A binder for this bacterial two-component system response regulator has to suit a chemically mixed surface. Leucines, tyrosines and a tryptophan share the site with polar side chains and exposed backbone, spread across helices, a strand and loops. Covering the oily groups is generally favorable, but every polar group that gets covered gives up water and needs a new partner.

The target sequence: MDRERGSVLLVEDDPNDVALTQRAFERAGLANPLQIVNDGEQAIAYLAGEGPYTDRRRHPLPILVLLDLKLPRRSGFDVLGWVRGVPEVRRLPVVVLTSSAQSPDINRAYDAGANSYLVKPVAFEHLLALVRTLGLYWITTNEGPTLSVRA

The starting design, a 90-residue minibinder: SEEELTPEEEKELDELVVEAQILILKLVGIKIKIDPDQFPNYGKYLFKDNSQVKNVNGAKKLVKKLKKAVKEAEEELEEAEEEEEEEEEQ

This is the structural model for those sequences.
Amino acid sequence: MDRERGSVLLVEDDPNDVALTQRAFERAGLANPLQIVNDGEQAIAYLAGEGPYTDRRRHPLPILVLLDLKLPRRSGFDVLGWVRGVPEVRRLPVVVLTSSAQSPDINRAYDAGANSYLVKPVAFEHLLALVRTLGLYWITTNEGPTLSVRA
Amino acid sequence: SEEELTPEEEKELDELVVEAQILILKLVGIKIKIDPDQFPNYGKYLFKDNSQVKNVNGAKKLVKKLKKAVKEAEEELEEAEEEEEEEEEQ
């Protein structure tokens, strides 16, 4: 049986942060699959359905992208620009989750089309609170996030 | 200067910033449910006014504004859902 719950794409090169985010999803009780890519080129290939990601049953388009800005080779800013320039994914919710609290990075991310900007918290309990909030308000079930869900 | 904070104020400010981030996540998430064609960017206001996140009083005012905005967005969502239900009954 294929799962019908929407997936979340985590774009993160630090394996410790991947593990912490996975744990936060588990602790929050989110059953949504967490798809993980480790750089900006992989993120773009995933969202484009190219290279190793052509099988959309194994690599479904996500309902939400969690995006670190500090990525090797291609930055999270490049991924944002790409997403917003491609009609098929331009409306995809993108939440930046990154260590930078610097105003130029924050401003640049919003100007590039980020829907929200989260500075990675030090305390796991704060990360868990953010993940629970994402679960309630962004990772809405297949009941649809719109008021036209009945149509 | 504006960055002179006691250790207690630094801790309180950090907690308020996390709370503001949570409130912005709620607010944007609700707005997307109401209209997925709109991508509201309330975080732009949070970080474009750095004075609100540089001291406890500013952060408290921001949290208060965000709580009000969330409450209004929740009411907007409820009203839209009630309209949908009324249409189905007609």
């Amino acid at each position: 049986m294929d799962r019908e719950r929407g997936s979340v794409l985590l774009v993160e090169d630090d394996p410790n942060d991947v593990a912490l985010t996975q744990r936060a999803f588990e602790r929050a009780g989110l059953a949504n699959p967490l798809q993980i890519v480790n750089d900006g080129e992989q993120a773009i290939a995933y969202l484009a359905g190219e290279g190793p990601y052509t099988d959309r049953r194994r690599h479904p388009l996500p309902i939400l992208v969690l995006l670190d800005l500090k990525l090797p080779r291609r930055s999270g800013f490049d991924v944002l620009g790409w997403v917003r320039g491609v009609p098929e994914v331009r409306r995809l919710p993108v939440v930046v989750l990154t260590s930078s609290a610097q105003s130029p990075d924050i401003n640049r991310a919003y100007d590039a089309g980020a829907n929200s900007y989260l500075v990675k918290p030090v305390a796991f309990e704060h990360l868990l609170a953010l993940v629970r909030t994402l679960g309630l308000y962004w990772i809405t079930t297949n009941e649809g996030p719109t008021l036209s869900v009945r149509a | 200067s504006e960055e002179e904070l006691t250790p207690e104020e630094e801790k309180e400010l950090d907690e308020l910033v996390v709370e503001a981030q949570i409130l912005i996540l709620k607010l944007v998430g609700i707005k997307i449910k109401i209209d997925p064609d709109q991508f509201p960017n309330y975080g732009k206001y949070l970080f474009k006014d750095n004075s609100q996140v540089k001291n406890v009083n500013g952060a408290k005012k921001l949290v208060k504004k965000l709580k009000k905005a969330v409450k209004e967005a929740e009411e907007e969502l409820e009203e839209a859902e009630e309209e949908e239900e009324e249409e189905e009954e007609q």

All structures and outcomes here are computed, and none has been confirmed by experiment. The binder initially lays its first helix against target L118, H126, L130, T133, L134, Y137 and W138, while the loop that follows reaches target R91 and Y110. Each trial changes the template, meaning the best design so far, and is compared with it.

## Trial 1: L25N

Binder L25, in the first helix, sits among target L118, L130, T133, L134 and W138, and its backbone hydrogen-bonds to W138. With asparagine here, predicted binding is greatly reduced.

The model cannot place this variant with confidence. A likely reason is that a polar amide is costly to bury among the mostly oily side chains that suit leucine.

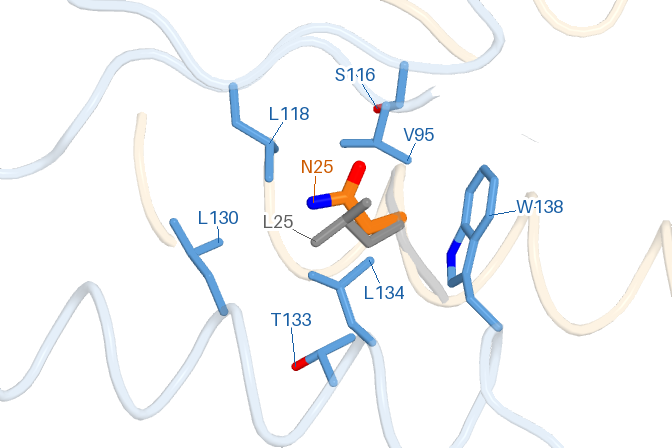
L25N laid onto the earlier pose, with the old side chain gray, the new one orange and target residues, including L118, L134 and W138, blue. The close-ups each come from a single predicted structure, whose polar contacts are dashed; the discussion ignores those that don't recur across predictions.

## Trial 2: N41G/E88D

In the binder loop, N41 rests against target Y110, while E88 in the second helix has no stable contact with the target. The pair leaves predicted binding essentially unchanged and is not kept.

G41 trades the Y110 contact for a hydrogen bond between its backbone and that of target A114, and D88 remains unengaged. The loss and gain may roughly cancel.

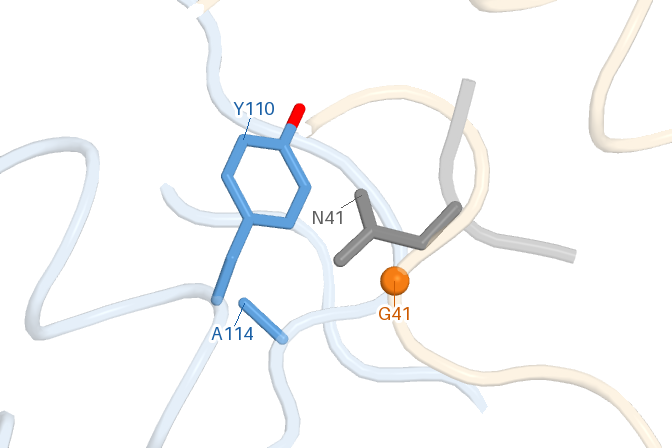
N41G beside target Y110 and A114.

## Trial 3: F47L

Binder loop residue F47 only grazes target Y117 in this template. By the model, the leucine variant is about as likely to bind, so phenylalanine stays.

L47 settles against target I106. At this stage, either hydrophobic side chain seems to serve.

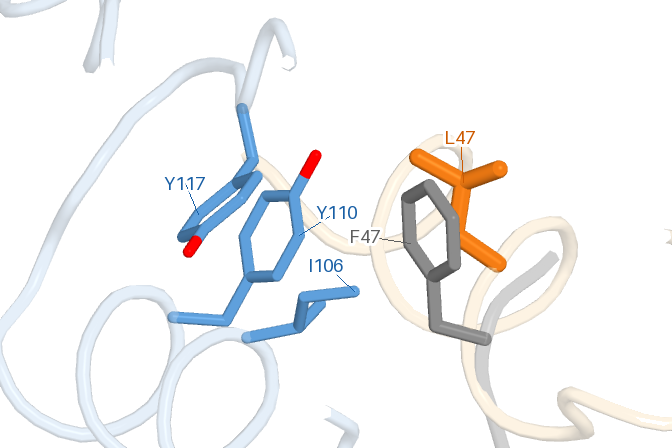
F47L with target I106, Y110 and Y117.

## Trial 4: G29A

G29, in the binder's first helix, is just within reach of target Y137 and W138. Alanine improves predicted binding, and A29 joins the template.

The new methyl group nestles against both aromatic residues, probably filling a small gap. Alanine also favors a helix more than glycine does, which may help steady this segment.

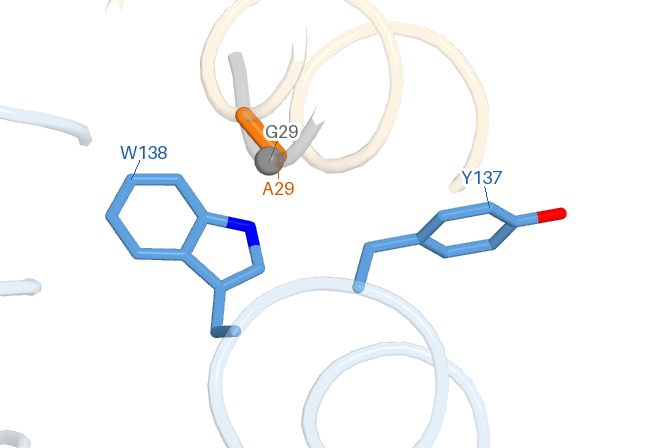
G29A next to target Y137 and W138.

## Trial 5: D37E/L46R

Both changes fall in the binder loop, where D37 forms a salt bridge with target R91 and L46 has no lasting partner. Predicted binding is about the same, and the template stands.

E37 loses the salt bridge despite keeping the charge, while R46 lies along target I106 and Y110 and hydrogen-bonds to N107. These effects could offset each other, or both could be small.

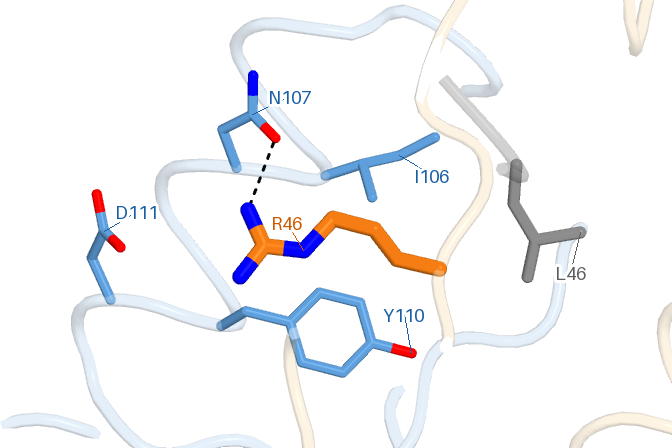
L46R near target I106, N107, Y110 and D111, with the old binder laid onto the new pose.

## Trial 6: Q21D/F47Y

Binder Q21, in the first helix, touches target L118 and hydrogen-bonds to the backbone of V119. In the binder loop, F47 now leans on target I106. Changing both makes the design less likely to bind, by the model.

D21 keeps the L118 contact but loses the hydrogen bond, and Y47 finds no steady partner, although binder K33 picks up target T141. Aspartate is shorter than glutamine and lacks its amide donor, a plausible cost, but the tyrosine could also be responsible.

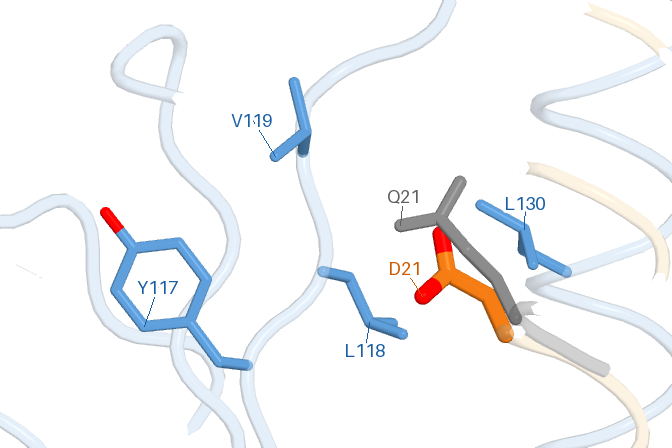
Q21D with target Y117, L118, V119 and L130.

## Trial 7: G43Y

Binder G43, in the loop, hydrogen-bonds through its backbone to target Y110. Tyrosine at this position reduces predicted binding.

Y43 presses against Y110, but the hydrogen bond is gone. Glycine permits backbone angles that other residues find difficult, so the loop may need it to present that bond.

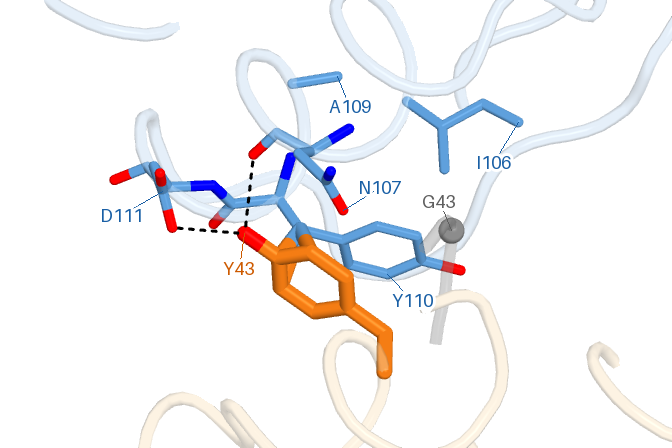
G43Y near target N107, Y110 and D111, with the old binder laid onto the new pose.

## Trial 8: F39L

F39, in the binder loop, lies against target N115. The model rates the leucine variant less likely to bind.

L39 hardly reaches N115, and binder I22 loses its contact with target T133. That second loss suggests an effect on how the binder sits, beyond the changed side chain itself.

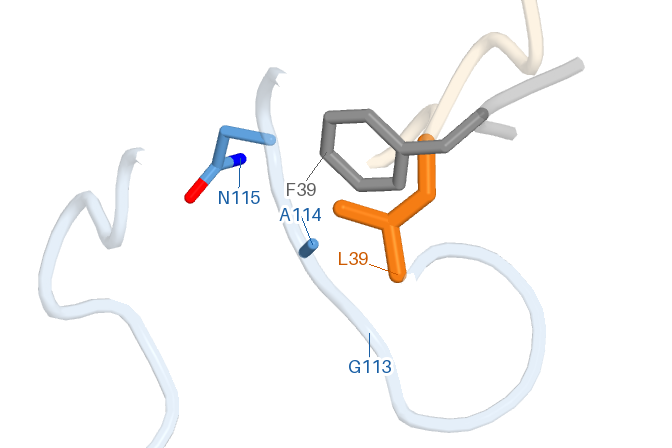
F39L beside target G113, A114 and N115.

## Trial 9: E15R/F39Q

Binder E15, in the first helix, brushes target H126, and binder F39 again starts against target N115. Predicted binding is improved, and both changes are carried forward alongside A29.

R15 still only brushes H126 and Q39 has no stable contact, so the local contacts do not explain the gain. Elsewhere, binder L46 now meets target Y117 and binder K48 rests on target A101. A better-seated loop may be the reason, though neither change can be credited alone.

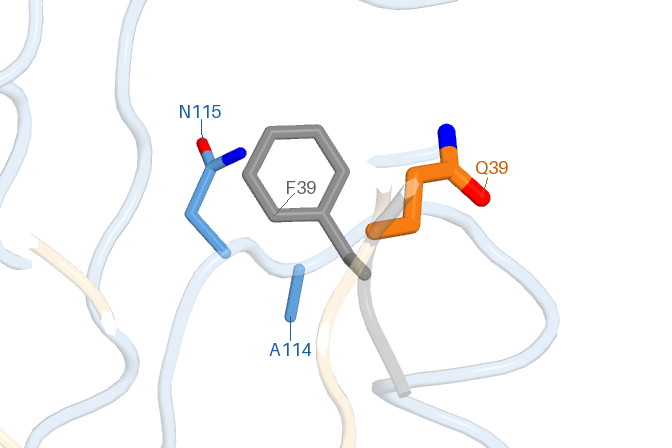
F39Q with target A114 and N115.

## Trial 10: R15D/K44R

Binder R15 has only a glancing contact with target H126, and K44 in the binder loop has no regular partner. Together, these changes reduce predicted binding.

D15 hydrogen-bonds to H126, while R44 hydrogen-bonds to target N107, touches Y110 and forms a salt bridge with D111. Yet the binder shifts: its L46 leaves target Y117, its F47 leaves target S103, and its K48 loses a backbone hydrogen bond to target A101. The new polar contacts apparently fail to repay those losses.

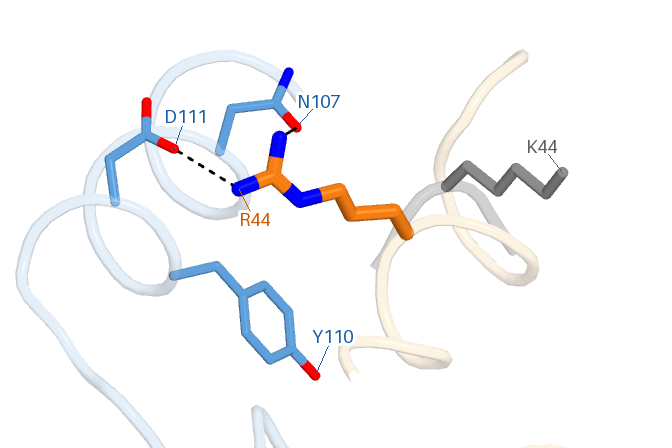
K44R with target N107, Y110 and D111.

## Trial 11: I22Q

I22, in the binder's first helix, sits against target A129 and T133. With glutamine, the design is less likely to bind, by the model.

Q22 keeps both contacts and adds hydrogen bonds to T133 and the backbone of A129. However, binder L46 and K48 let go of target Y117 and A101. The added bonds may do little more than replace bonds to water, while the loop's fit suffers.

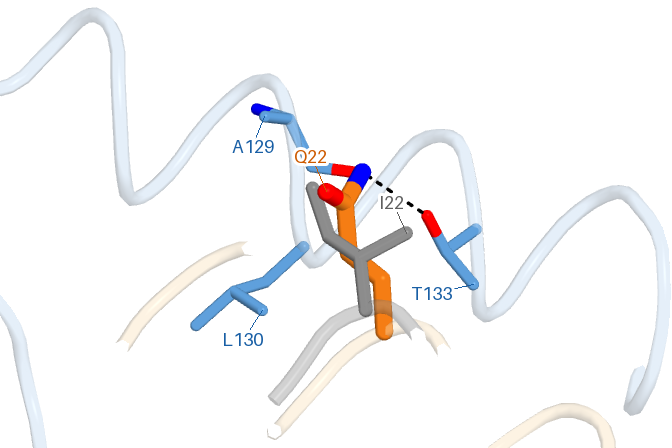
I22Q beside target A129, L130 and T133.

## Trial 12: K48L

Binder loop residue K48 rests on target A101, and their backbones share a hydrogen bond. Predicted binding is reduced when leucine replaces it.

L48 merely skims target A101 and V119, without the hydrogen bond. Leucine has the same backbone groups, so the lysine side chain probably helps position this stretch of loop.

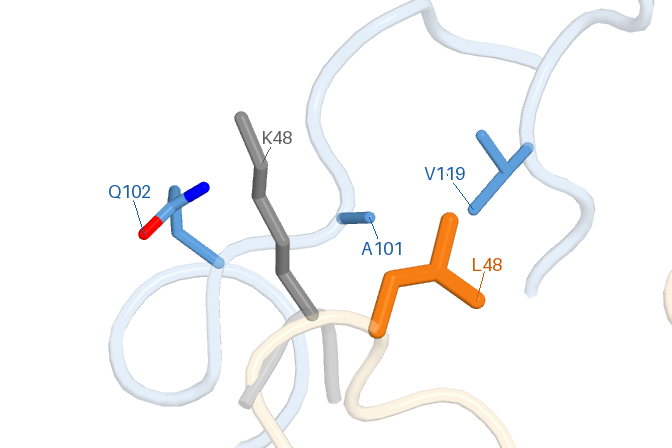
K48L with target A101, Q102 and V119.

## Trial 13: V28S

Binder V28, in the first helix, contacts target W138. Serine makes binding less likely in the model.

S28 still touches W138, but binder L46 and F47 lose target Y117 and S103, respectively. A small hydroxyl side chain presumably covers the tryptophan less well than valine does, and the effect seems to reach the loop.

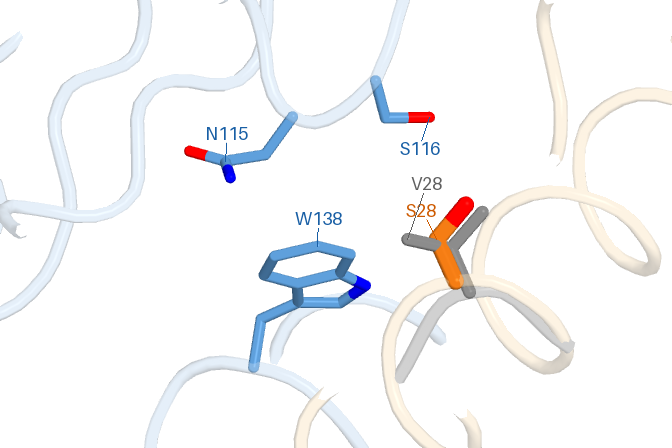
V28S near target N115, S116 and W138.

## Trial 14: L25F

In the current template, binder L25 is surrounded by target L118, T133, L134 and W138, with its backbone still bonded to W138. Phenylalanine sharply reduces predicted binding.

No reliable bound arrangement emerges. The ring is hydrophobic but probably too bulky or too flat for the space. Together with L25N, this suggests that the pocket selects for both shape and oiliness.

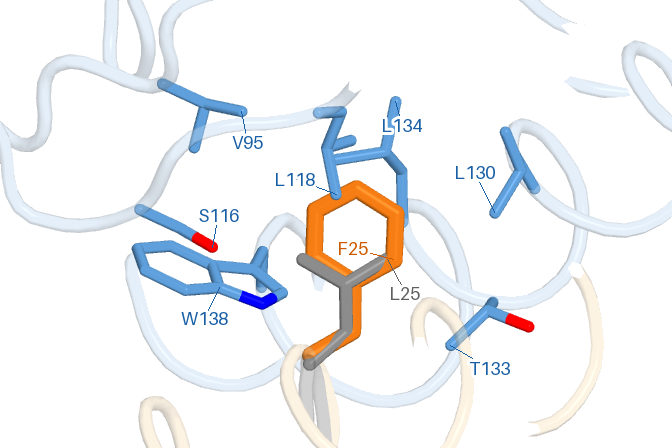
L25F among target L118, L130, T133, L134 and W138.

## Trial 15: K44R/K48L

Of these binder loop lysines, K44 has no steady contact, while K48 touches target A101 and bonds to its backbone. The model finds the variant far less likely to bind.

R44 lies against target Y110, hydrogen-bonds to its backbone and pairs with D111. L48 leaves A101 and only grazes target I106, and binder L46 and F47 lose target Y117 and S103. Since the drop exceeds that of K48L alone, R44 appears to add harm here, perhaps by drawing the loop out of place.

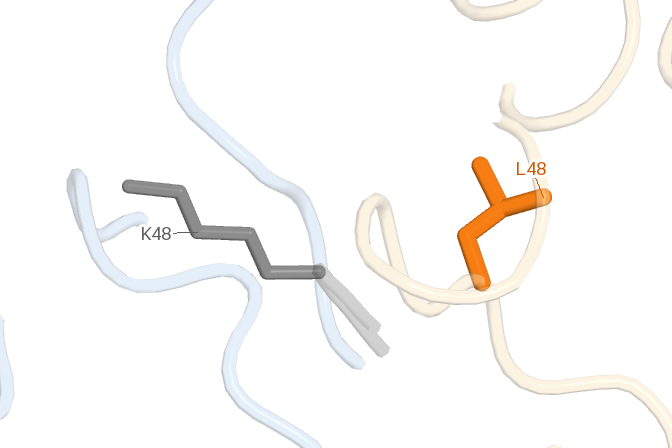
K48L with the old binder laid onto the new pose and no target residue close enough to be drawn.

## Trial 16: F47L/K48L

Binder F47 now lies across target S103, I106 and N107, next to binder K48 on target A101. Predicted binding is greatly reduced with leucine at both loop positions.

The binder shifts, with L47 moving to target Y110, L48 scarcely reaching S103 and I106, and binder L46 losing target Y117. F47L was neutral in an earlier template, yet here it deepens the loss seen with K48L. The ring may matter more once it is well seated, or once its neighbor's hold is gone.

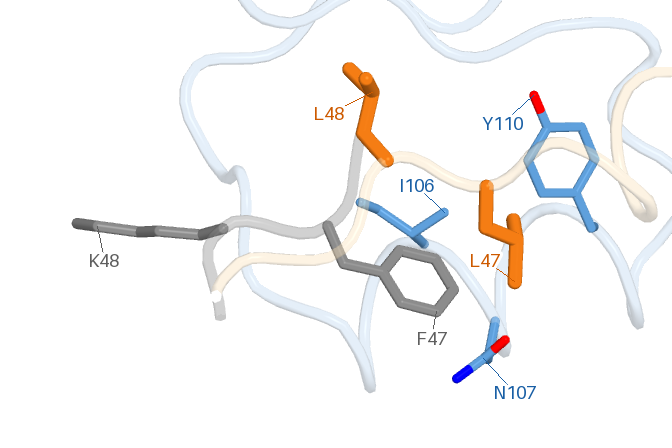
F47L/K48L near target I106, N107 and Y110, with the old binder laid onto the new pose.

## What this target wants

The best design comes from trial 9 and carries E15R/G29A/F39Q. Its predicted binding is greatly improved over the start, and the model is confident in its interface.

The final sequence: SEEELTPEEEKELDRLVVEAQILILKLVAIKIKIDPDQQPNYGKYLFKDNSQVKNVNGAKKLVKKLKKAVKEAEEELEEAEEEEEEEEEQ

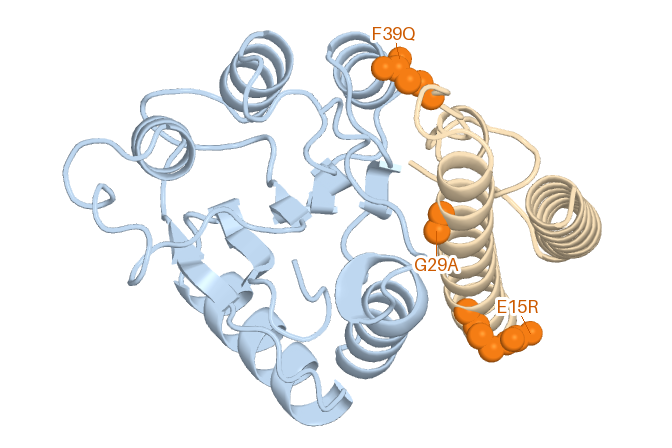
The whole final complex, with the target pale blue, the binder pale orange and the side chains of E15R/G29A/F39Q as orange spheres.

The predictions favor a helix with a closely fitted hydrophobic face. Binder L25 is its center, set among target L118, T133, L134 and W138. Around it, the binder places I22 on target A129 and T133, V28 on W138, and the small A29 against Y137 and W138. Binder Q21 offers an amide to the backbone of target V119, though its value was never tested alone.

In the binder loop, the predictions favor glycine at 43 and an arrangement that puts L46 on target Y117, the F47 ring on target S103, I106 and N107, and K48 along target A101. Binder R15 and Q39 are favored as a pair, although neither makes a firm contact.

The changes to avoid, by the model, are polar side chains at binder positions 22, 25 and 28, an aromatic ring at 25 or 43, and leucine at 39 or 48. Extra hydrogen bonds and salt bridges also deserve caution, since predicted binding falls when they arrive at the expense of the loop's contacts with target Y117 and A101.